# Minibinder variants against the Htaa protein

Target sequence, Htaa: MQLAVSKQDFGGDNRSWLGSAHGVEGARTVTLDGTKFAAFKKNGTIPSGIPLKEADGKFEPVTDNGDKLAGFLLTAQEFKESAGDVVAPMLERGRVRVSRLPSGAHDVTALTTPNPLFVLVKKGSGR

Starting binder sequence: SKEEITEMLVRTYKRLEKLFDRLFARFAQVRAEGGDPREIRFLFRLIIIAHEMEEAAEDEFERLNN

Modelled complex:
């Protein structure tokens, strides 16, 4: 039996969701609500690509089709489940491969109010 | 072997992700400090190149495994 090397080695918990790096020039520094990211924590870190919404001046994961997408977490962050605020960069515009977002990410193609600053690339569309 | 090349591509991709993160951190730091615009442009170009290399490694992985 061959050792399986799969798309999991490149997907879900890495930067393969980022379809174009040009938007990083305008990435915004935001405050993450540290109490909201437990579902994404692995070994004390959370991955890039988590879709974010603004709530009370802080940012937390999109969890509902009625949420307004503000952006995507650009870089992985060290994080404890009960930790306070975490300062992190958020991508505010660009091309995103939605099939490559981290495990547990909300299906942002289903949002009631899309964010027009993003081009959401579905599986099978190429880069 | 195909398996050895595939494993090398995975390792290379992970190293490129770390490079991207370090480049972005330096880029953001220099901008926040009001640093040299030439350094900021150079770092931005390096970020773009690192990401293109990430994509190339991913593309080659897919080519070998499809």
């Amino acid at each position: 039996m061959q050792l399986a090397v799969s798309k999991q080695d490149f997907g879900g918990d890495n930067r393969s969701w980022l379809g174009s790096a040009h938007g990083v020039e305008g990435a915004r520094t935001v405050t993450l609500d540290g109490t909201k990211f437990a579902a994404f924590k692995k070994n004390g870190t959370i991955p890039s690509g988590i879709p974010l919404k603004e709530a009370d001046g802080k940012f937390e994961p999109v969890t509902d089709n009625g949420d307004k997408l503000a952006g995507f977490l650009l870089t992985a962050q060290e994080f404890k489940e009960s930790a306070g605020d975490v300062v992190a960069p958020m991508l505010e515009r660009g091309r995103v491969r939605v099939s490559r977002l981290p495990s547990g990410a909300h299906d942002v193609t289903a949002l009631t109010t899309p964010n027009p600053l993003f081009v959401l690339v579905k599986k099978g569309s190429g880069r | 072997s195909k398996e050895e090349i595939t494993e090398m591509l995975v390792r290379t991709y992970k190293r490129l992700e770390k490079l991207f993160d370090r480049l972005f951190a330096r880029f953001a730091q220099v901008r926040a400090e009001g640093g040299d615009p030439r350094e900021i442009r150079f770092l931005f170009r390096l970020i773009i190149i690192a990401h293109e290399m990430e994509e190339a490694a991913e593309d080659e992985f897919e080519r070998l495994n499809n």

The site on Htaa is built mostly from short helices and loops. Target F10 lies near a polar loop running from D13 to S16, while target L18, A21, V24, A27, L74 and P89 offer nonpolar surface. Target K7, R15, R97 and R100 supply positive charge. The 66-residue binder lays two helices across this site.

All structures here are computed, and every statement about binding comes from a prediction of the interface rather than a measurement. Each mutant is compared with its parent, the best design up to that point, and its mutations carry forward only if it becomes the new parent.

## D21N

Think of D21N as a neutral mutation for predicted binding. Binder D21, in helix 1, forms a salt bridge with target R15. Asparagine hydrogen-bonds to the same arginine and rests against target T75, while binder Y13 gains a hydrogen bond to the target R15 backbone. These contacts may make up for the lost charge pair.

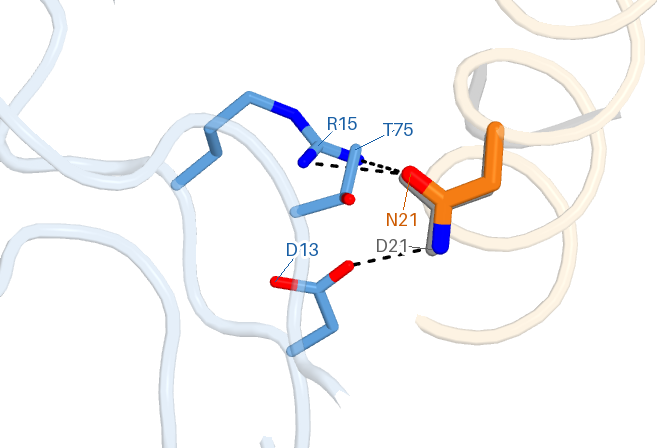
D21N beside target D13, R15 and T75, with the old side chain in gray, the new one in orange and target residues in blue. These views use one predicted model apiece and draw its polar contacts as dashes; some don't hold up in repeat predictions, and the text doesn't count them.

## R31A

Predicted engagement of the target by the R31A mutant persists unchanged. Binder R31, late in helix 1, hydrogen-bonds to the backbone of target E25, whereas alanine makes no lasting contact. That bond appears dispensable, perhaps because water can satisfy the backbone equally well.

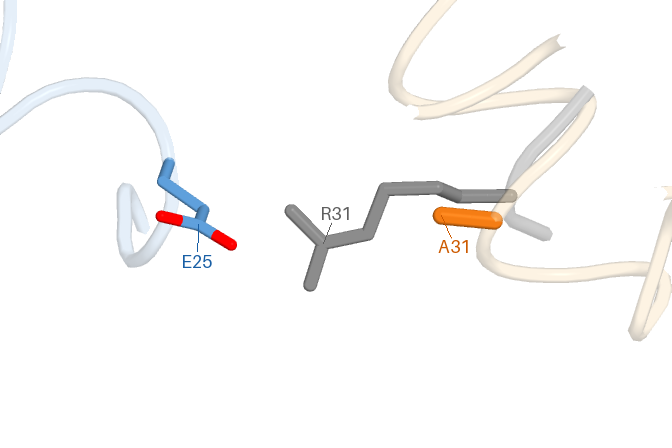
R31A beside target E25.

## F20M

With F20M in place, predicted binding falls sharply. The ring of binder F20, in helix 1, lies against target R15 and L18. The mutant cannot be placed reliably on the target, so its contacts are unknown. Methionine is also nonpolar, which suggests that the shape or rigidity of the ring matters.

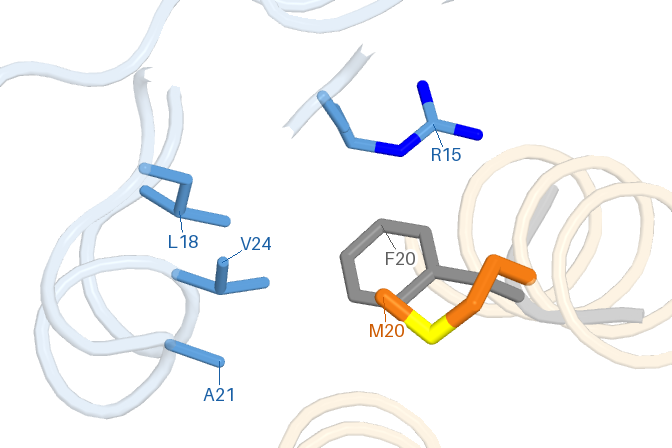
F20M among target R15, L18, A21 and V24.

## E7D and F44Q

Think of E7D with F44Q as a neutral pair for modelled binding. Binder E7, in helix 1, only grazes target L3, and the shorter aspartate has no regular partner. In helix 2, binder F44 covers target H22, V24 and E25, of which glutamine keeps only E25. Elsewhere, binder Y13 gains a hydrogen bond to the target R15 backbone and binder F20 reaches target L74, possibly offsetting the loss.

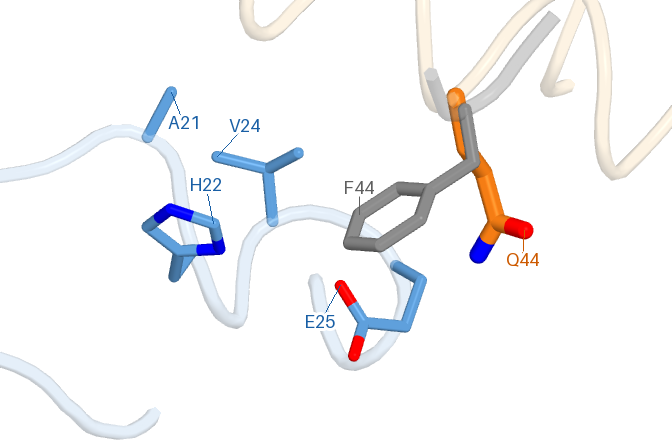
F44Q beside target A21, H22, V24 and E25.

## F20D

Predicted engagement of the target by the F20D mutant wanes severely. The ring that meets target R15 and L18 gives way to a short, charged side chain, and no trustworthy bound arrangement emerges. Although aspartate could in principle pair with arginine, it seems a poor substitute for phenylalanine's packing here.

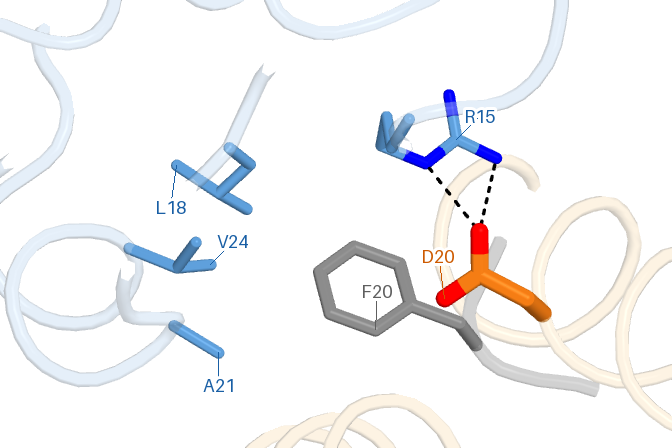
F20D among target R15, L18, A21 and V24.

## E7R

With E7R in place, predicted binding rises, and this mutant becomes the parent. The contacts do not explain why. Binder E7 brushes target L3, arginine finds no stable partner, and the contacts of binder T6 with target V5 and binder F61 with target S6 disappear.

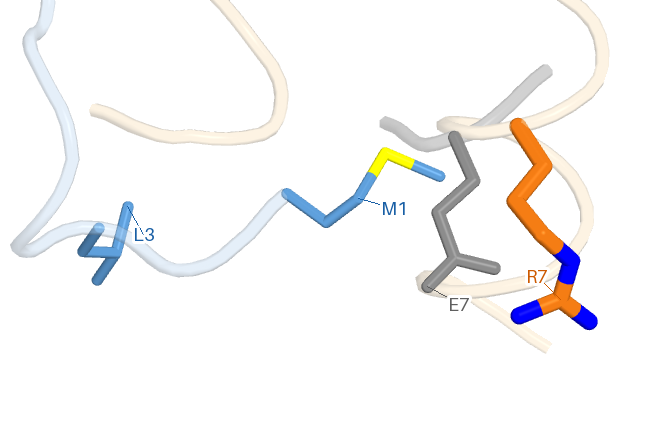
E7R near target M1 and L3.

## F24L and E58Y

Think of F24L with E58Y as an upgrade to predicted binding, and both mutations pass into the new parent. In helix 1, binder F24 touches target V24, A27, L74 and P89, while the smaller leucine retains L74 and P89. In helix 2, binder E58 touches target F10 and forms salt bridges with target R100 and R127. Tyrosine instead lies against target F10, S16 and R100.

Binder K14 also gains a hydrogen bond to the target D9 backbone, and binder F61 regains target S6. Leucine may fit its patch more comfortably, or packing at binder position 58 may be worth more than charge pairing, but neither mutation can be credited alone.

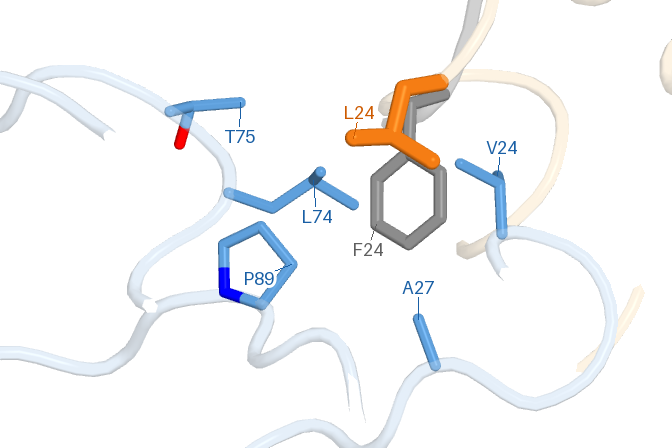
F24L among target V24, A27, L74, T75 and P89.

## V10F

Modelled engagement of the target by the V10F mutant is unchanged. At this helix 1 position, valine and phenylalanine both sit against target D9 and F10. The larger side chain finds no new partner, and binder K14 loses its hydrogen bond to the target D9 backbone.

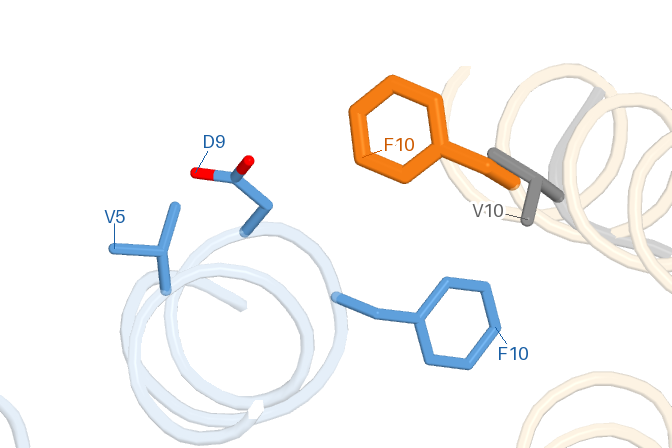
Binder V10F beside target V5, D9 and F10.

## H51M

With H51M in place, computed binding falls steeply. Binder H51, in helix 2, nestles against target L18, S20 and A21 and hydrogen-bonds to the L18 backbone. Methionine keeps those neighbors but loses the bond, which is a likely cause of the drop. The effect also spreads: binder F44 and I48 lose touch with target H22, and binder K14 loses its bond to target D9.

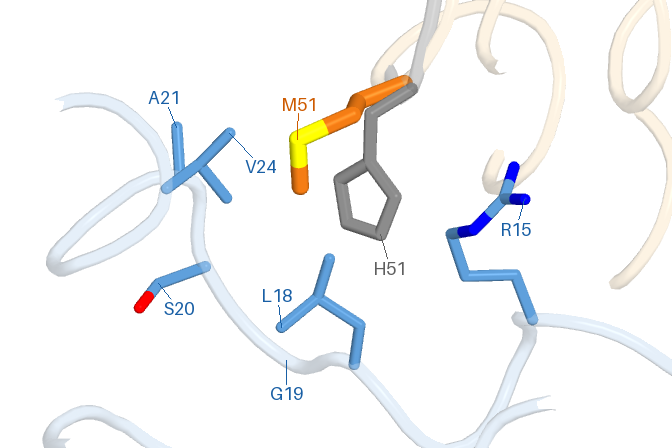
H51M among target R15, L18, G19, S20, A21 and V24.

## N65I

Think of N65I as neutral for expected binding. Binder N65, at the end of helix 2, skims target V5, whereas isoleucine settles against target L3. A nonpolar contact so near the ends of both chains may be too mobile to add much.

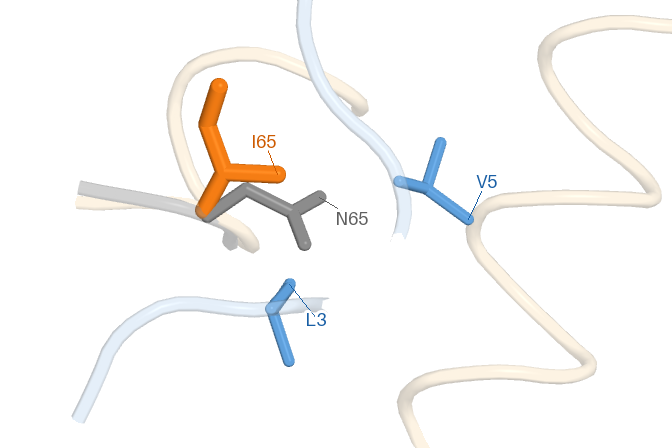
N65I near target L3 and V5.

## K14H

Engagement of the target by the K14H mutant is predicted to hold steady. Lysine and histidine both hydrogen-bond from helix 1 to the backbone of target D9. A backbone carbonyl can accept either donor, which may be why the exchange matters little.

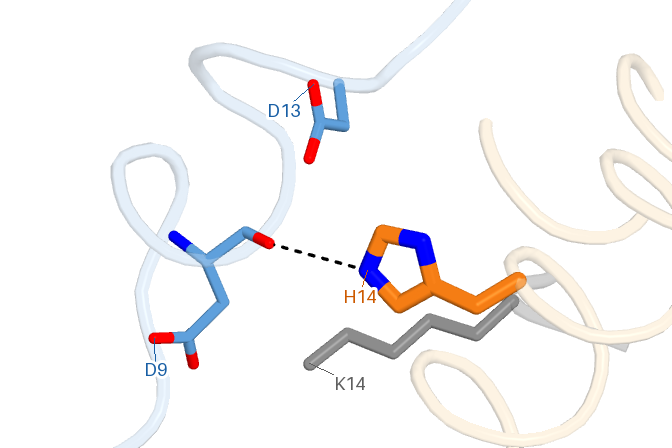
K14H beside target D9 and D13.

## F20Y

With F20Y in place, predicted binding falls a long way. Binder F20 leans on target R15 in the parent, but the tyrosine mutant has no dependable modelled position on the target. Tyrosine adds only a hydroxyl. Together with the methionine and aspartate results, this suggests a snug site that suits a plain aromatic ring and has little tolerance for extra length or polarity.

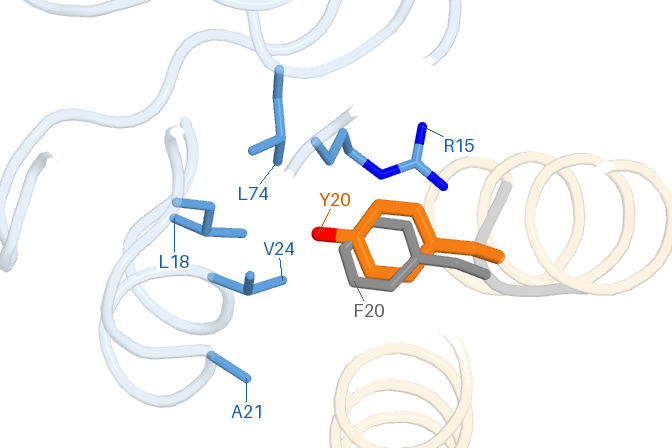
F20Y among target R15, L18, A21, V24 and L74.

## E17A

Think of E17A as an upgrade to computed binding, making this mutant the parent. Binder E17, in helix 1, touches target N14 and hydrogen-bonds to the target R15 backbone. Alanine gives up those contacts, keeps the bond from its own backbone to target R15, and meets target D13.

Target D13 also gains a contact with binder K14 and a salt bridge with binder K18. Removing a long, negative side chain plausibly lets this acidic loop residue approach the helix.

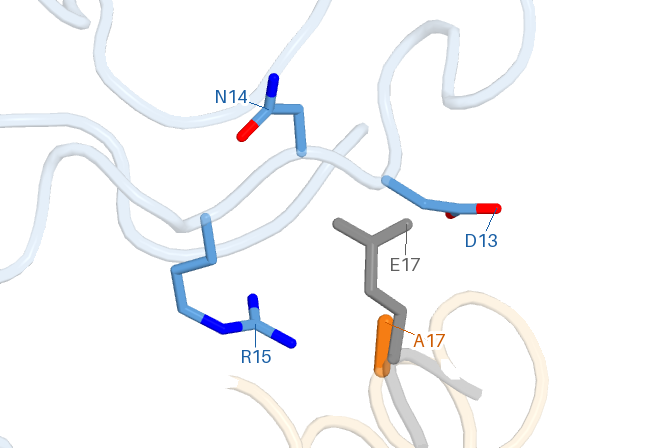
E17A beside target D13, N14 and R15.

## I48D

Predicted engagement of the target by the I48D mutant wanes. Binder I48, in helix 2, rests on target A21 and H22, and aspartate keeps only A21. Binder E55 and D59 lose their salt bridges to target R127, although binder F20 picks up target V24. Pressing a carboxylate against a nonpolar side chain probably costs hydration with little in return.

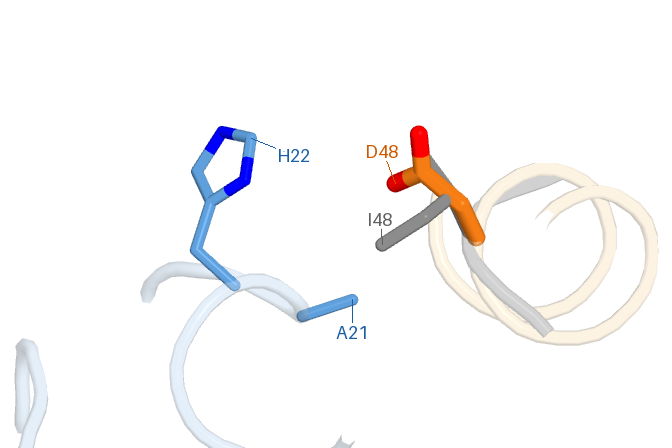
I48D beside target A21 and H22.

## A28L

With A28L in place, modelled binding rises, and the mutation joins the parent. Binder A28, in helix 1, has no consistent target contact. Leucine reaches target A27, and binder R31 gains a hydrogen bond to that residue's backbone, so filling a gap is a reasonable explanation.

The gain comes even though binder D21 now sits near the like charge of target D13, and binder E55 and D59 lose their salt bridges to target R127. Those bridges therefore seem inessential.

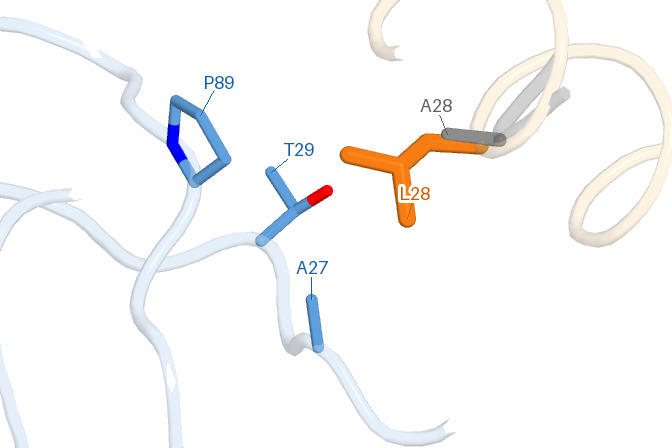
A28L beside target A27, T29 and P89.

## V10I

Think of V10I as a neutral mutation for computed binding. Isoleucine keeps valine's contacts with target D9 and F10 and extends to target V5. Binder R7, which touches target V5 in this parent, loses that contact, so one interaction may simply replace another.

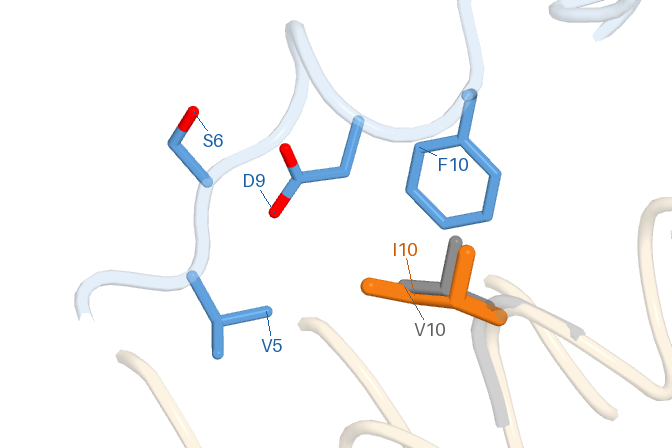
V10I beside target V5, S6, D9 and F10.

## D21N and Y58I

Expected engagement of the target by the mutant carrying D21N and Y58I stays about the same. Binder N21 keeps the contact with target T75 and hydrogen-bonds to target D13 and R15, replacing both the repulsion from D13 and the salt bridge with R15. Binder I58 keeps tyrosine's contacts with target F10 and S16 but trades target R100 for R127.

Nearby, binder Y13 shifts a hydrogen bond from the backbone of target S16 to that of D13, and binder H51 meets target R15. Binder A17 loses target D13, and binder R7 loses target V5. Gains and losses may cancel, though the effects of the two mutations cannot be separated.

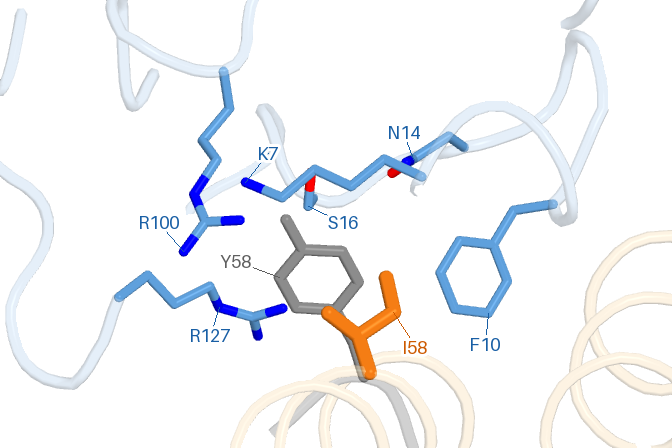
Y58I among target K7, F10, N14, S16, R100 and R127.

## I48F

With I48F in place, predicted binding stays level. Phenylalanine covers target A21 and H22 as isoleucine does, and binder F20 gains a contact with target V24. Set beside I48D, this suggests that nonpolar bulk matters more than exact shape at binder position 48.

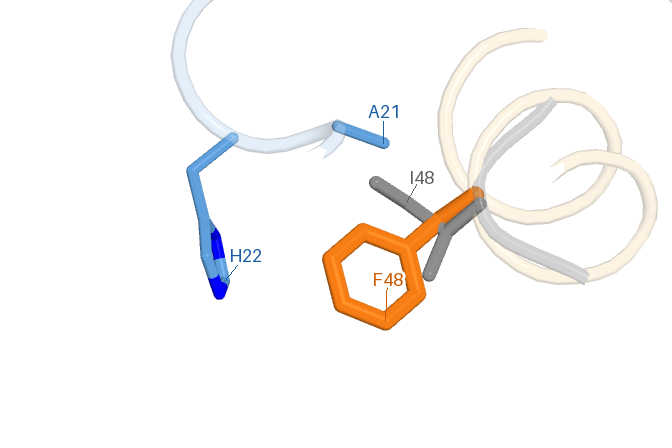
I48F beside target A21 and H22.

## The resulting design

The best design overall is the A28L mutant, which carries E7R, E17A, F24L, A28L and E58Y. Its predicted binding is far better than that of the starting design, and its interface is modelled with confidence.

Final binder sequence: SKEEITRMLVRTYKRLAKLFDRLLARFLQVRAEGGDPREIRFLFRLIIIAHEMEEAAYDEFERLNN

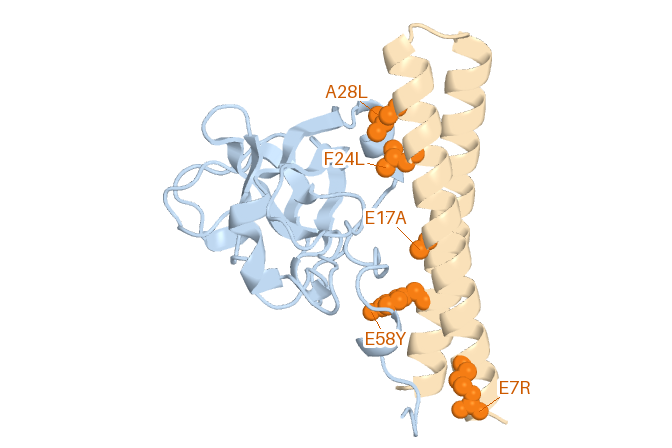
The whole final complex, with the target in pale blue, the binder in pale orange and the side chains that differ from the start as orange spheres.

## What Htaa wants from a binder

The predictions most strongly favor keeping binder F20 against target R15, and binder H51 hydrogen-bonded to the target L18 backbone. The first appears to need an unsubstituted aromatic ring, and the second a side chain that can both pack and donate a hydrogen bond.

Around these anchors, they favor leucine at binder position 28 to reach target A27, and isoleucine or phenylalanine at binder position 48 to cover target A21 and H22. A small, uncharged alanine at binder position 17 suits the loop around target D13. Binder L24, against target L74 and P89, and binder Y58, against target F10, S16 and R100, are favored as a pair, although isoleucine serves at 58 alongside D21N. Arginine is preferred at binder position 7 for reasons the contacts leave open.

Binder positions 10, 14, 21, 31, 44 and 65 tolerate the substitutions tried, so an extra contact does not by itself promise better predicted binding. Acidic binder residues pair with target K7, R15 and R97 in the final model, while salt bridges to target R127 appear optional. The changes to avoid, according to the predictions, are methionine, aspartate or tyrosine at binder position 20, methionine at 51, and aspartate at 48.